# A nanobody against an anti-sigma factor antagonist

How does a nanobody hold a surface that mixes hydrophobic side chains, exposed backbone and both kinds of charge? That is the problem posed by this site on an anti-sigma factor antagonist from Bacillota, where helical faces meet loops and a strand.

Target sequence: MPLTVKKQGEKLVASIRGDIDHHSALALRNAIDEAISRFRSKTLVLDFSEVTFMDSSGVGLVLGRYRNICAYGGELELRGLSLRHMKIMKLSGIEKIAKIKGGEENVKAAK

Starting nanobody: EVQLVESGGGQVETGGSLRLSCQASGSVSEILRVAWFRQRPGKEREFVATITPAIDLPTYGSSVKGRFTISRDNAKSTVYLQMNSLKPEDTAVYYCYARTQESESWGQGTQVTVSS

A model of the two together, with the target as the first chain:
């Protein structure tokens, strides 16, 4: 399972490589949740820079992790989304719960 | 920019109740998350409760779960913290917090004092 999880200050960075689909999502969820439980960092960062394919399982992965970290007041940040993957997240309303960095700039941030 | 104003603090006896209000103004449509934090004497600021409007998800810190309830009134751009069964250890300055994609905003705080 291509996943690297590192604590960087108050951030827990989960770097995902390869595909996010219904087969890989369960293992990713379990590994990230174990790290969340262990470190309880202020911010969970999901880094999609090396994700090659993502279907709707990626939306579920993000939403589930957000629900998990809310229990202790944590925040969720997404990094490294491609333009295609950014569109999937925005169409699913993920920008309403998570801070999104990388890929296409937010119009509000550019103003 | 979002501005937050807390109210409803005060002094109450152990076992009593208070309702805190946090009224938001400015770019309120950009708010993604509202939370309450508190700072007890000599302690660091700690999480109390949060609500995520987009998915209607309230969540509570373990020391207040079952006693405190966070709620929203969208028409008034206001979030409430109903605090029941108050204990002396709930004495703190309570801060309202709101986050957008680009910024975080804090209120100035409201004092809650719970007497023995």
């Amino acid at each position: 399972m291509p996943l690297t999880v590192k604590k960087q200050g108050e951030k827990l960075v989960a770097s995902i490589r390869g595909d996010i689909d219904h087969h890989s999502a369960l293992a990713l969820r379990n590994a990230i949740d174990e790290a969340i439980s262990r470190f309880r960092s202020k911010t969970l960062v999901l880094d999609f820079s090396e994700v090659t394919f993502m279907d709707s399982s990626g939306v579920g992965l993000v939403l589930g992790r957000y629900r998990n970290i809310c229990a202790y007041g944590g925040e969720l940040e997404l990094r490294g989304l491609s333009l295609r993957h950014m569109k999937i997240m925005k169409l699913s309303g993920i920008e309403k719960i998570a801070k999104i960095k990388g890929g296409e700039e937010n119009v509000k941030a550019a103003k | 920019e979002v501005q937050l104003v807390e109210s409803g603090g005060g002094q109450v006896e152990t076992g009593g109740s208070l309702r805190l209000s946090c009224q938001a103004s400015g770019s309120v449509s950009e708010i993604l998350r509202v939370a309450w934090f508190r700072q007890r004497p000599g302690k660091e600021r700690e999480f109390v409760a949060t609500i995520t409007p987009a998915i209607d998800l309230p969540t509570y810190g373990s020391s207040v779960k079952g006693r405190f309830t966070i709620s929203r009134d969208n028409a008034k751009s206001t979030v409430y913290l109903q605090m029941n069964s108050l204990k002396p250890e709930d004495t703190a300055v309570y801060y309202c917090y709101a986050r957008t994609q680009e910024s975080e905003s804090w209120g100035q705080g409201t004092q809650v004092t719970v007497s023995s």

All structures and outcomes here come from computer prediction, not from experiment. Residues are numbered sequentially along each chain, without an antibody numbering scheme. Each round mutates the running best, which at first is the starting nanobody.

## Around the target's Glu75 and Tyr66

Q: In round 1, the binder takes alanine in place of Arg33 in CDR1 and leucine in place of Arg99 in CDR3. Both arginines form salt bridges with target Glu75, and they hydrogen-bond to the target backbone at Gly74 and Ile97, respectively. What happens to target engagement?

A: It is probably far weaker, and no reliable complex emerges. Neither replacement can supply charge or a side-chain hydrogen bond, a plausible cause, though the two effects cannot be separated.

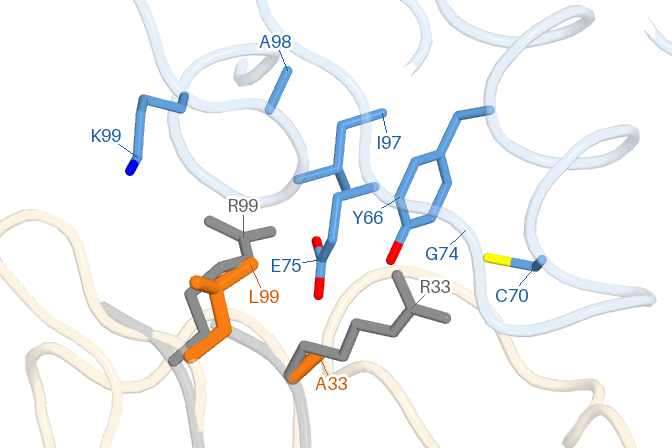
Binder Ala33 and Leu99 overlaid on the earlier pose near target Gly74, Glu75 and Ile97, with old side chains gray, new ones orange and target residues blue. Dashes in these pictures mark polar contacts in a single prediction; some don't hold up in repeat predictions, and the text doesn't count them.

Q: Round 2 puts tyrosine in place of Glu30, which has no lasting target contact, and tyrosine in place of Arg33, which reaches target Gly74 and Glu75. True or false: this would cost the binder some binding.

A: True, the predicted loss is large, and the binder finds no dependable position. Losing arginine's polar contacts is a likely reason, but this pair does not isolate it.

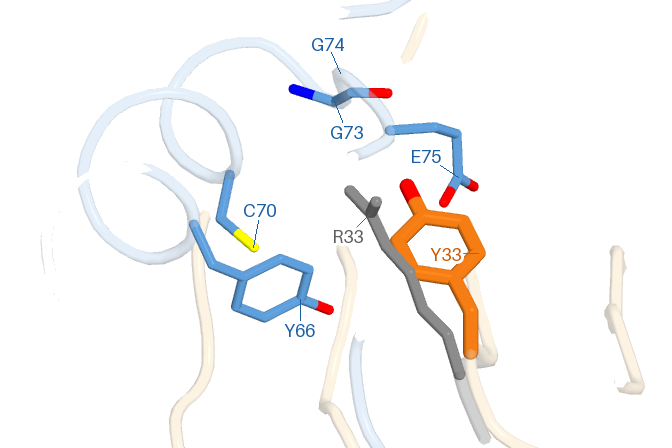
Binder Tyr33 overlaid on the earlier pose near target Gly73, Gly74 and Glu75.

Q: Round 3 tries isoleucine in place of Thr52, a CDR2 residue that hydrogen-bonds to target Tyr66 and lies against Tyr66 and Ile97. Better binder, worse binder, or equivalent?

A: A much worse binder is predicted, with its placement uncertain. Isoleucine keeps threonine's branching but lacks the hydroxyl and adds bulk, so it may both forfeit the hydrogen bond and crowd the site.

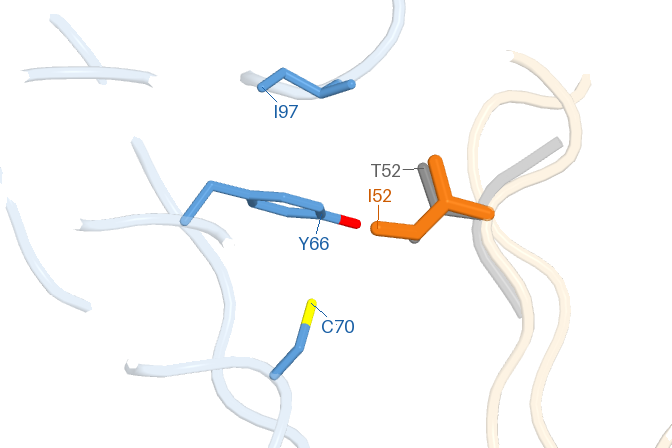
Binder Ile52 overlaid on the earlier pose beside target Tyr66, Cys70 and Ile97.

## Along CDR1 and CDR2

Q: Round 4 brings tryptophan in place of Glu30 and methionine in place of Leu32. The glutamate makes no steady contact, while the leucine rests on target Lys96. Would the binder bind any differently?

A: Yes, more strongly by prediction, and both mutations enter the running best. Trp30 stays off the target, while Met32 spreads across target Lys96, Ile97 and Ala98. Its flexible chain may follow this surface better, although neither mutation can take sole credit. Elsewhere, binder Arg33 gives up target Glu75 and gains a hydrogen bond to the Gly73 backbone, and binder Ile55 slips off target Ile97.

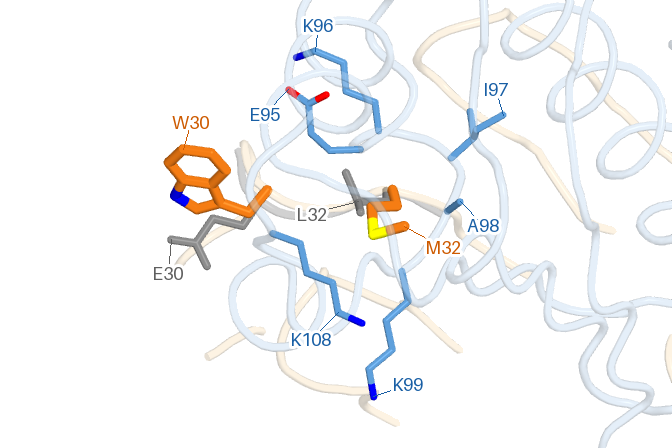
Binder Trp30 and Met32 with target Lys96, Ile97 and Ala98.

Q: Round 5 places serine in place of Thr52, the binder's partner for target Tyr66 and Ile97. Predict the consequence for engagement.

A: Engagement is probably far weaker, with no trustworthy arrangement of the two proteins. Serine keeps the hydroxyl and drops only a methyl group. Taken with the isoleucine result, this suggests that the site needs both threonine's hydrogen bond and its particular shape.

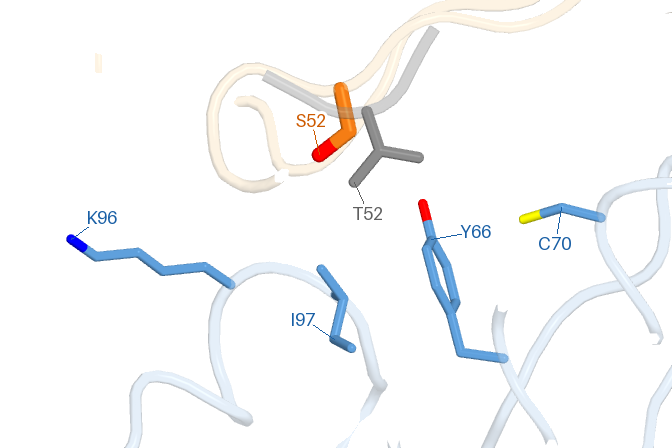
Binder Ser52 with target Tyr66, Cys70 and Ile97.

Q: Round 6 uses threonine in place of Arg33, which now hydrogen-bonds to the backbone of target Gly73 and Gly74. True or false: some binding would be lost.

A: True, predicted binding falls. Thr33 hydrogen-bonds to target Tyr66 instead, but appears too short to reach the glycine loop. Arginine thus seems valuable here even without its original salt bridge.

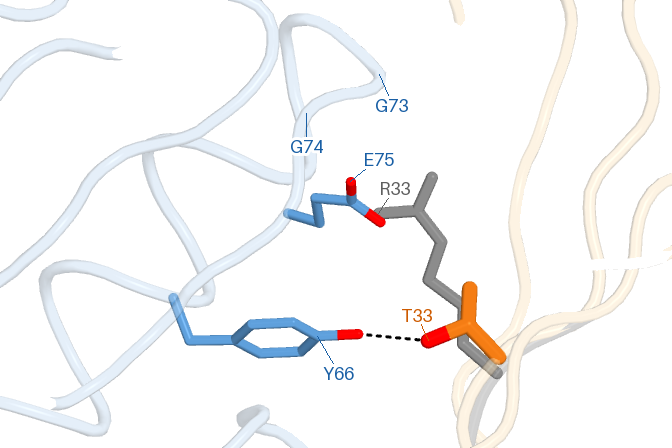
Binder Thr33 with target Tyr66, Gly73 and Gly74.

Q: Round 7 has arginine in place of Ile55, a CDR2 side chain that leans on target Tyr66. Is this binder better, worse or equivalent?

A: It is predicted to be much worse, and its docking is unresolved. A long, charged side chain probably makes a poor substitute for compact hydrocarbon against the ring, especially with target Arg67 nearby.

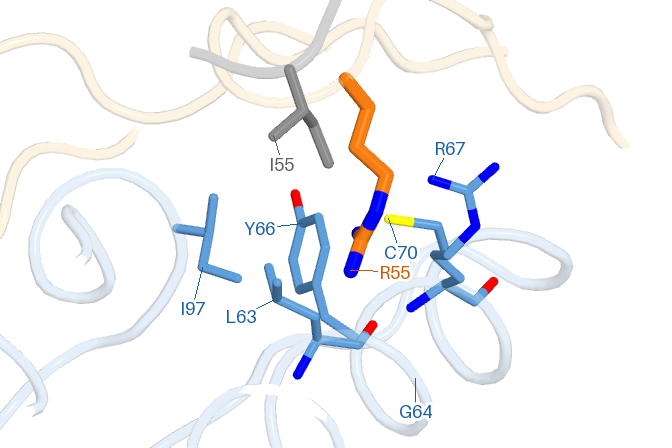
Binder Arg55 overlaid on the earlier pose near target Leu63, Tyr66 and Arg67.

Q: Round 8 sets tyrosine in place of Arg33, this time as the only mutation. The arginine still bonds to the backbone of target Gly73 and Gly74. Would binding differ from that of the running best?

A: Yes, it is expected to be far weaker, with no convincing bound structure. This mutation alone could therefore account for round 2. Like threonine, tyrosine presumably cannot reproduce arginine's backbone bonds, and its rigid ring may also be harder to accommodate.

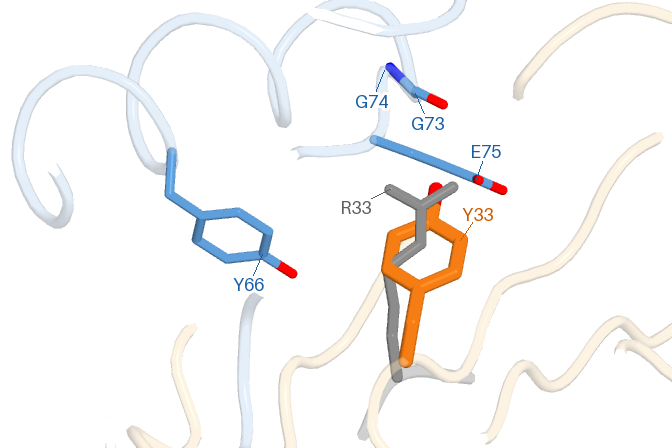
Binder Tyr33 overlaid on the earlier pose beside target Tyr66, Gly73 and Gly74.

## The CDR3 face

Q: Round 9 introduces asparagine in place of Gln101. The glutamine hydrogen-bonds to the backbone of target Glu95, Ala98 and Ile100 and lies against Lys99. What follows for engagement?

A: Probably a steep drop, and the complex cannot be modelled with confidence. Asparagine offers the same amide on a chain one carbon shorter, which likely leaves it out of reach of those backbone groups.

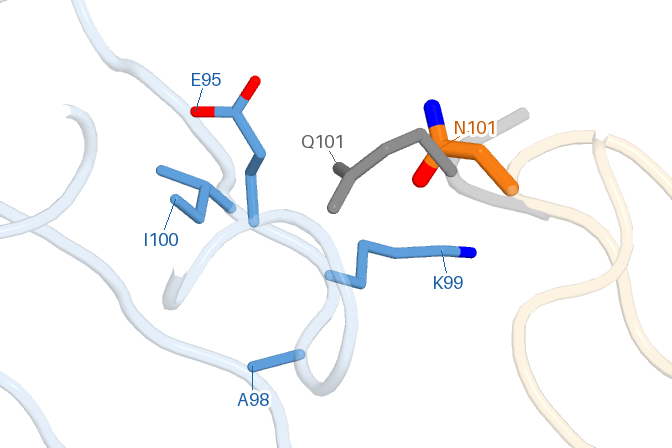
Binder Asn101 with target Glu95, Ala98, Lys99 and Ile100.

Q: Round 10 tries leucine in place of Gln101, which bonds to that same stretch of target backbone. True or false: this would cost binding.

A: True, much of the predicted binding goes, and no settled pose remains. Leucine has roughly comparable bulk, but its side chain cannot hydrogen-bond. Together, these two rounds suggest that both the amide and its reach matter.

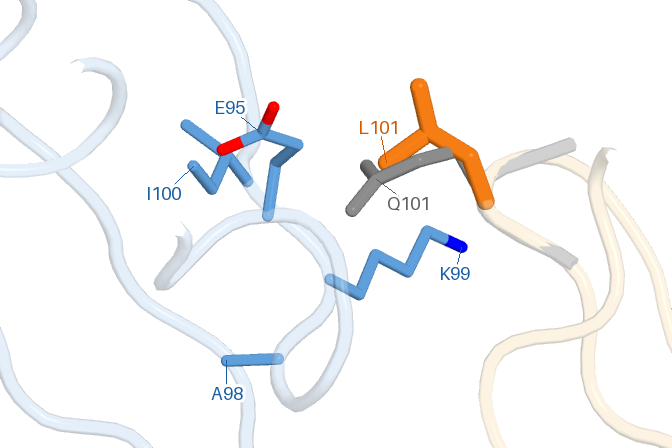
Binder Leu101 overlaid on the earlier pose among target Glu95, Ala98 and Ile100.

Q: Round 11 puts arginine in place of Glu104, whose negative charge sits close to target Glu75. Evaluate the result: better, worse or equivalent?

A: A better binder is predicted, and Arg104 joins the running best. It forms a salt bridge with target Glu75, while binder Gln101 adds a backbone hydrogen bond to target Lys99. Turning repulsion into attraction is the likely source of the gain.

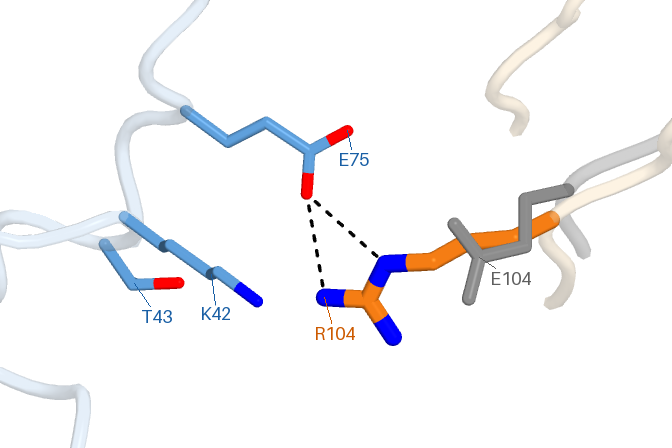
Binder Arg104 with target Lys42, Thr43 and Glu75.

## Across the binding loops

Q: Round 12 has threonine in place of Pro58, a CDR2 residue with no persistent target contact. Would the binder bind any differently?

A: Yes, it is predicted to bind more strongly, and Thr58 is carried forward. Thr58 makes no steady contact either, but its neighbours change: binder Leu57 settles on target Tyr66 and Cys70, and binder Ile55 regains target Ile97. Binder Thr59 and Arg99 lose some packing. The effect looks indirect, perhaps because removing proline's backbone constraint lets the loop seat itself better.

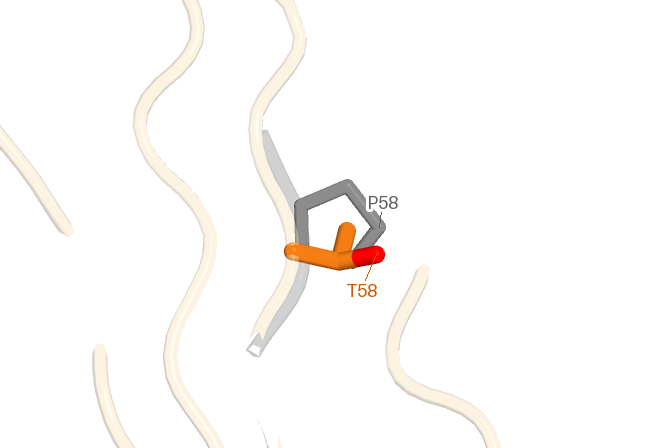
Binder Thr58, with no target residue close enough to be drawn.

Q: Round 13 combines methionine in place of Arg99 with tyrosine in place of Arg104. Each arginine forms a salt bridge with target Glu75. Predict the effect on engagement.

A: It is probably weaker. Met99 lies against target Glu75 and Lys99, Tyr104 only grazes that lysine, and binder Gln101 loses its backbone bond to it. Neutral packing seems unable to replace charge pairing, though each mutation's share is unknown.

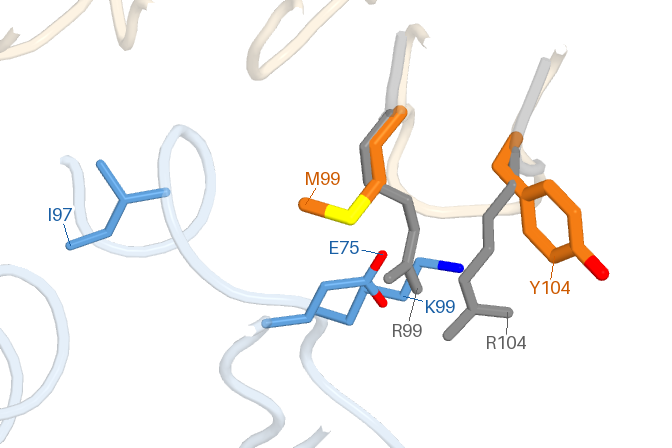
Binder Met99 and Tyr104 with target Glu75, Ile97 and Lys99.

Q: Round 14 places arginine in place of Met32, which covers target Lys96, Ile97 and Ala98. True or false: binding would suffer.

A: True, it suffers heavily in the prediction, which yields no reliable pose. Leucine and methionine are both nonpolar, whereas arginine brings positive charge toward target Lys96 and Lys99. Repulsion and the cost of burying a charge are plausible explanations.

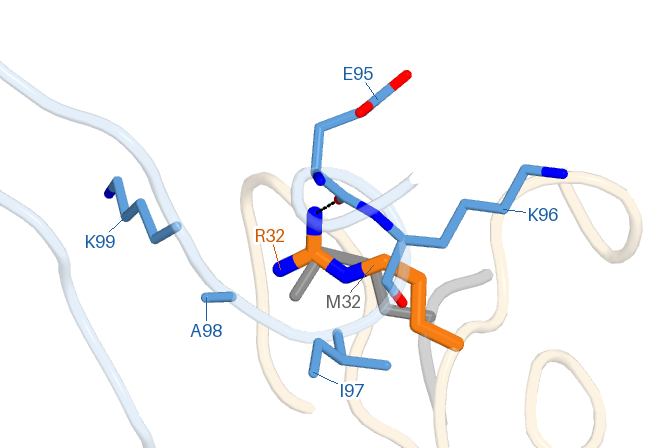
Binder Arg32 with target Lys96, Ile97, Ala98 and Lys99.

## CDR2 against the target's Tyr66 helix

Q: Round 15 tries aspartate in place of Leu57, which rests across target Tyr66, Arg67 and Cys70. Better binder, worse binder, or equivalent?

A: Far worse, according to the prediction. Asp57 does form a salt bridge with target Arg67, but leucine's packing disappears. Binder Thr59 also loses its hydrogen bond to the target Cys70 backbone while gaining contact with Ala71. The new charge pair apparently cannot repay the lost hydrophobic cover.

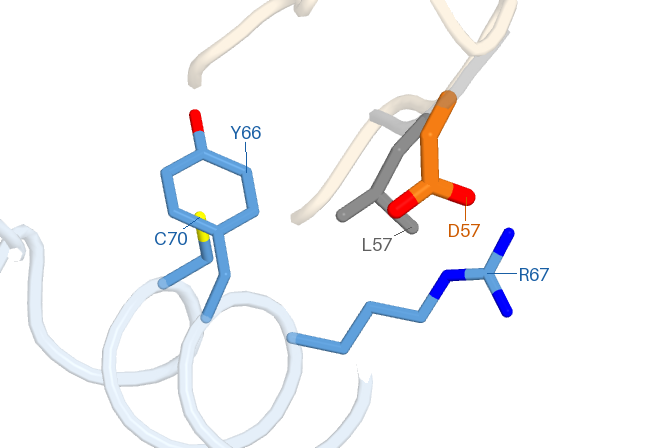
Binder Asp57 with target Tyr66, Arg67 and Cys70.

Q: Round 16 brings glutamine in place of Ile55, which now touches both target Tyr66 and Ile97. Would binding change?

A: Yes, it is expected to be much weaker. Gln55 merely brushes target Leu63, binder Leu57 leaves target Arg67, and binder Arg99 approaches the like charge of target Lys99. Since a neutral amide fares badly too, charge alone is unlikely to explain the arginine result at this position.

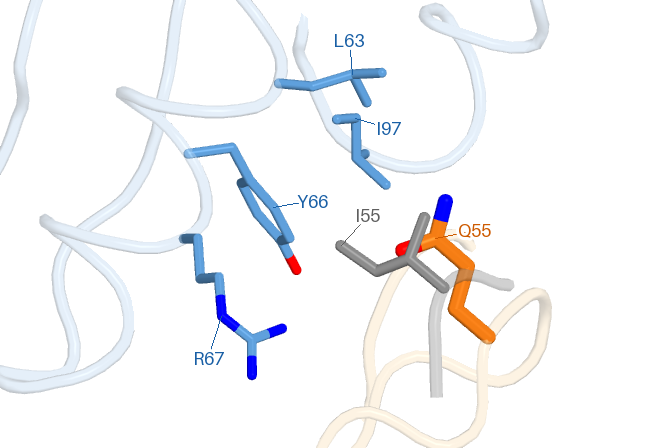
Binder Gln55 with target Leu63, Tyr66 and Ile97.

Q: Round 17 puts threonine in place of Ile55, the binder's contact with target Tyr66 and Ile97. What is the consequence for engagement?

A: It is probably far weaker. Thr55 keeps no steady hold on the target, and binder Thr52 loses target Ile97. Threonine is branched like isoleucine but smaller and polar. All the replacements tried here point to a need for nonpolar bulk.

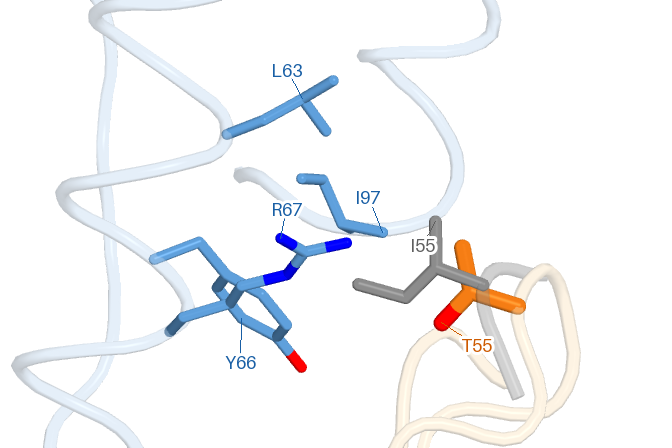
Binder Thr55 with target Leu63, Tyr66 and Ile97.

## What this target wants from a binder

The best design overall comes from round 12 and carries Trp30, Met32, Thr58 and Arg104. It is predicted to bind far better than the starting nanobody, with a confidently modelled interface.

Its sequence: EVQLVESGGGQVETGGSLRLSCQASGSVSWIMRVAWFRQRPGKEREFVATITPAIDLTTYGSSVKGRFTISRDNAKSTVYLQMNSLKPEDTAVYYCYARTQESRSWGQGTQVTVSS

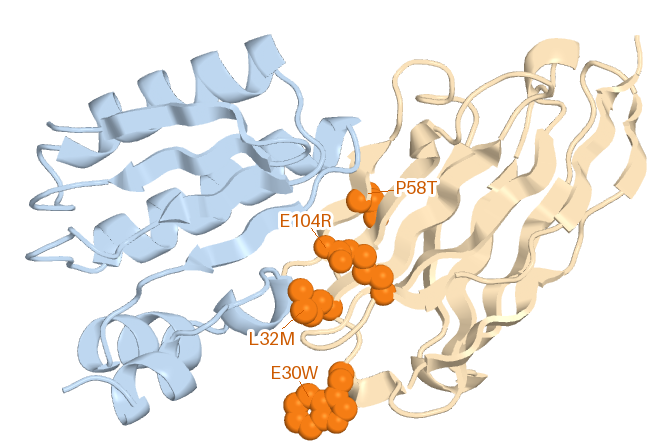
The whole complex, with the target pale blue, the binder pale orange and side chains that differ from the start shown as orange spheres.

The predictions favor hydrophobic cover over target Tyr66, Cys70 and Ile97, supplied by binder Ile55 and Leu57, with nonpolar Met32 alongside target Lys96 to Ala98. They favor threonine at binder position 52, where hydroxyl and shape both appear to count, and threonine over proline at 58, seemingly through its effect on the loop.

The polar contacts call for reach and complementary charge: binder Arg33 for the backbone at target Gly73, binder Gln101 for the backbone between target Glu95 and Ile100, and binder Arg99 and Arg104 for target Glu75. Binder Phe47, Ala54, Thr59 and Tyr97 also meet the target but remain untested.

The predictions disfavor polar or charged side chains at binder positions 55 and 57, positive charge at 32, and negative charge at 104. They also warn against replacing Arg33, or trading Thr52 or Gln101 even for a close chemical relative.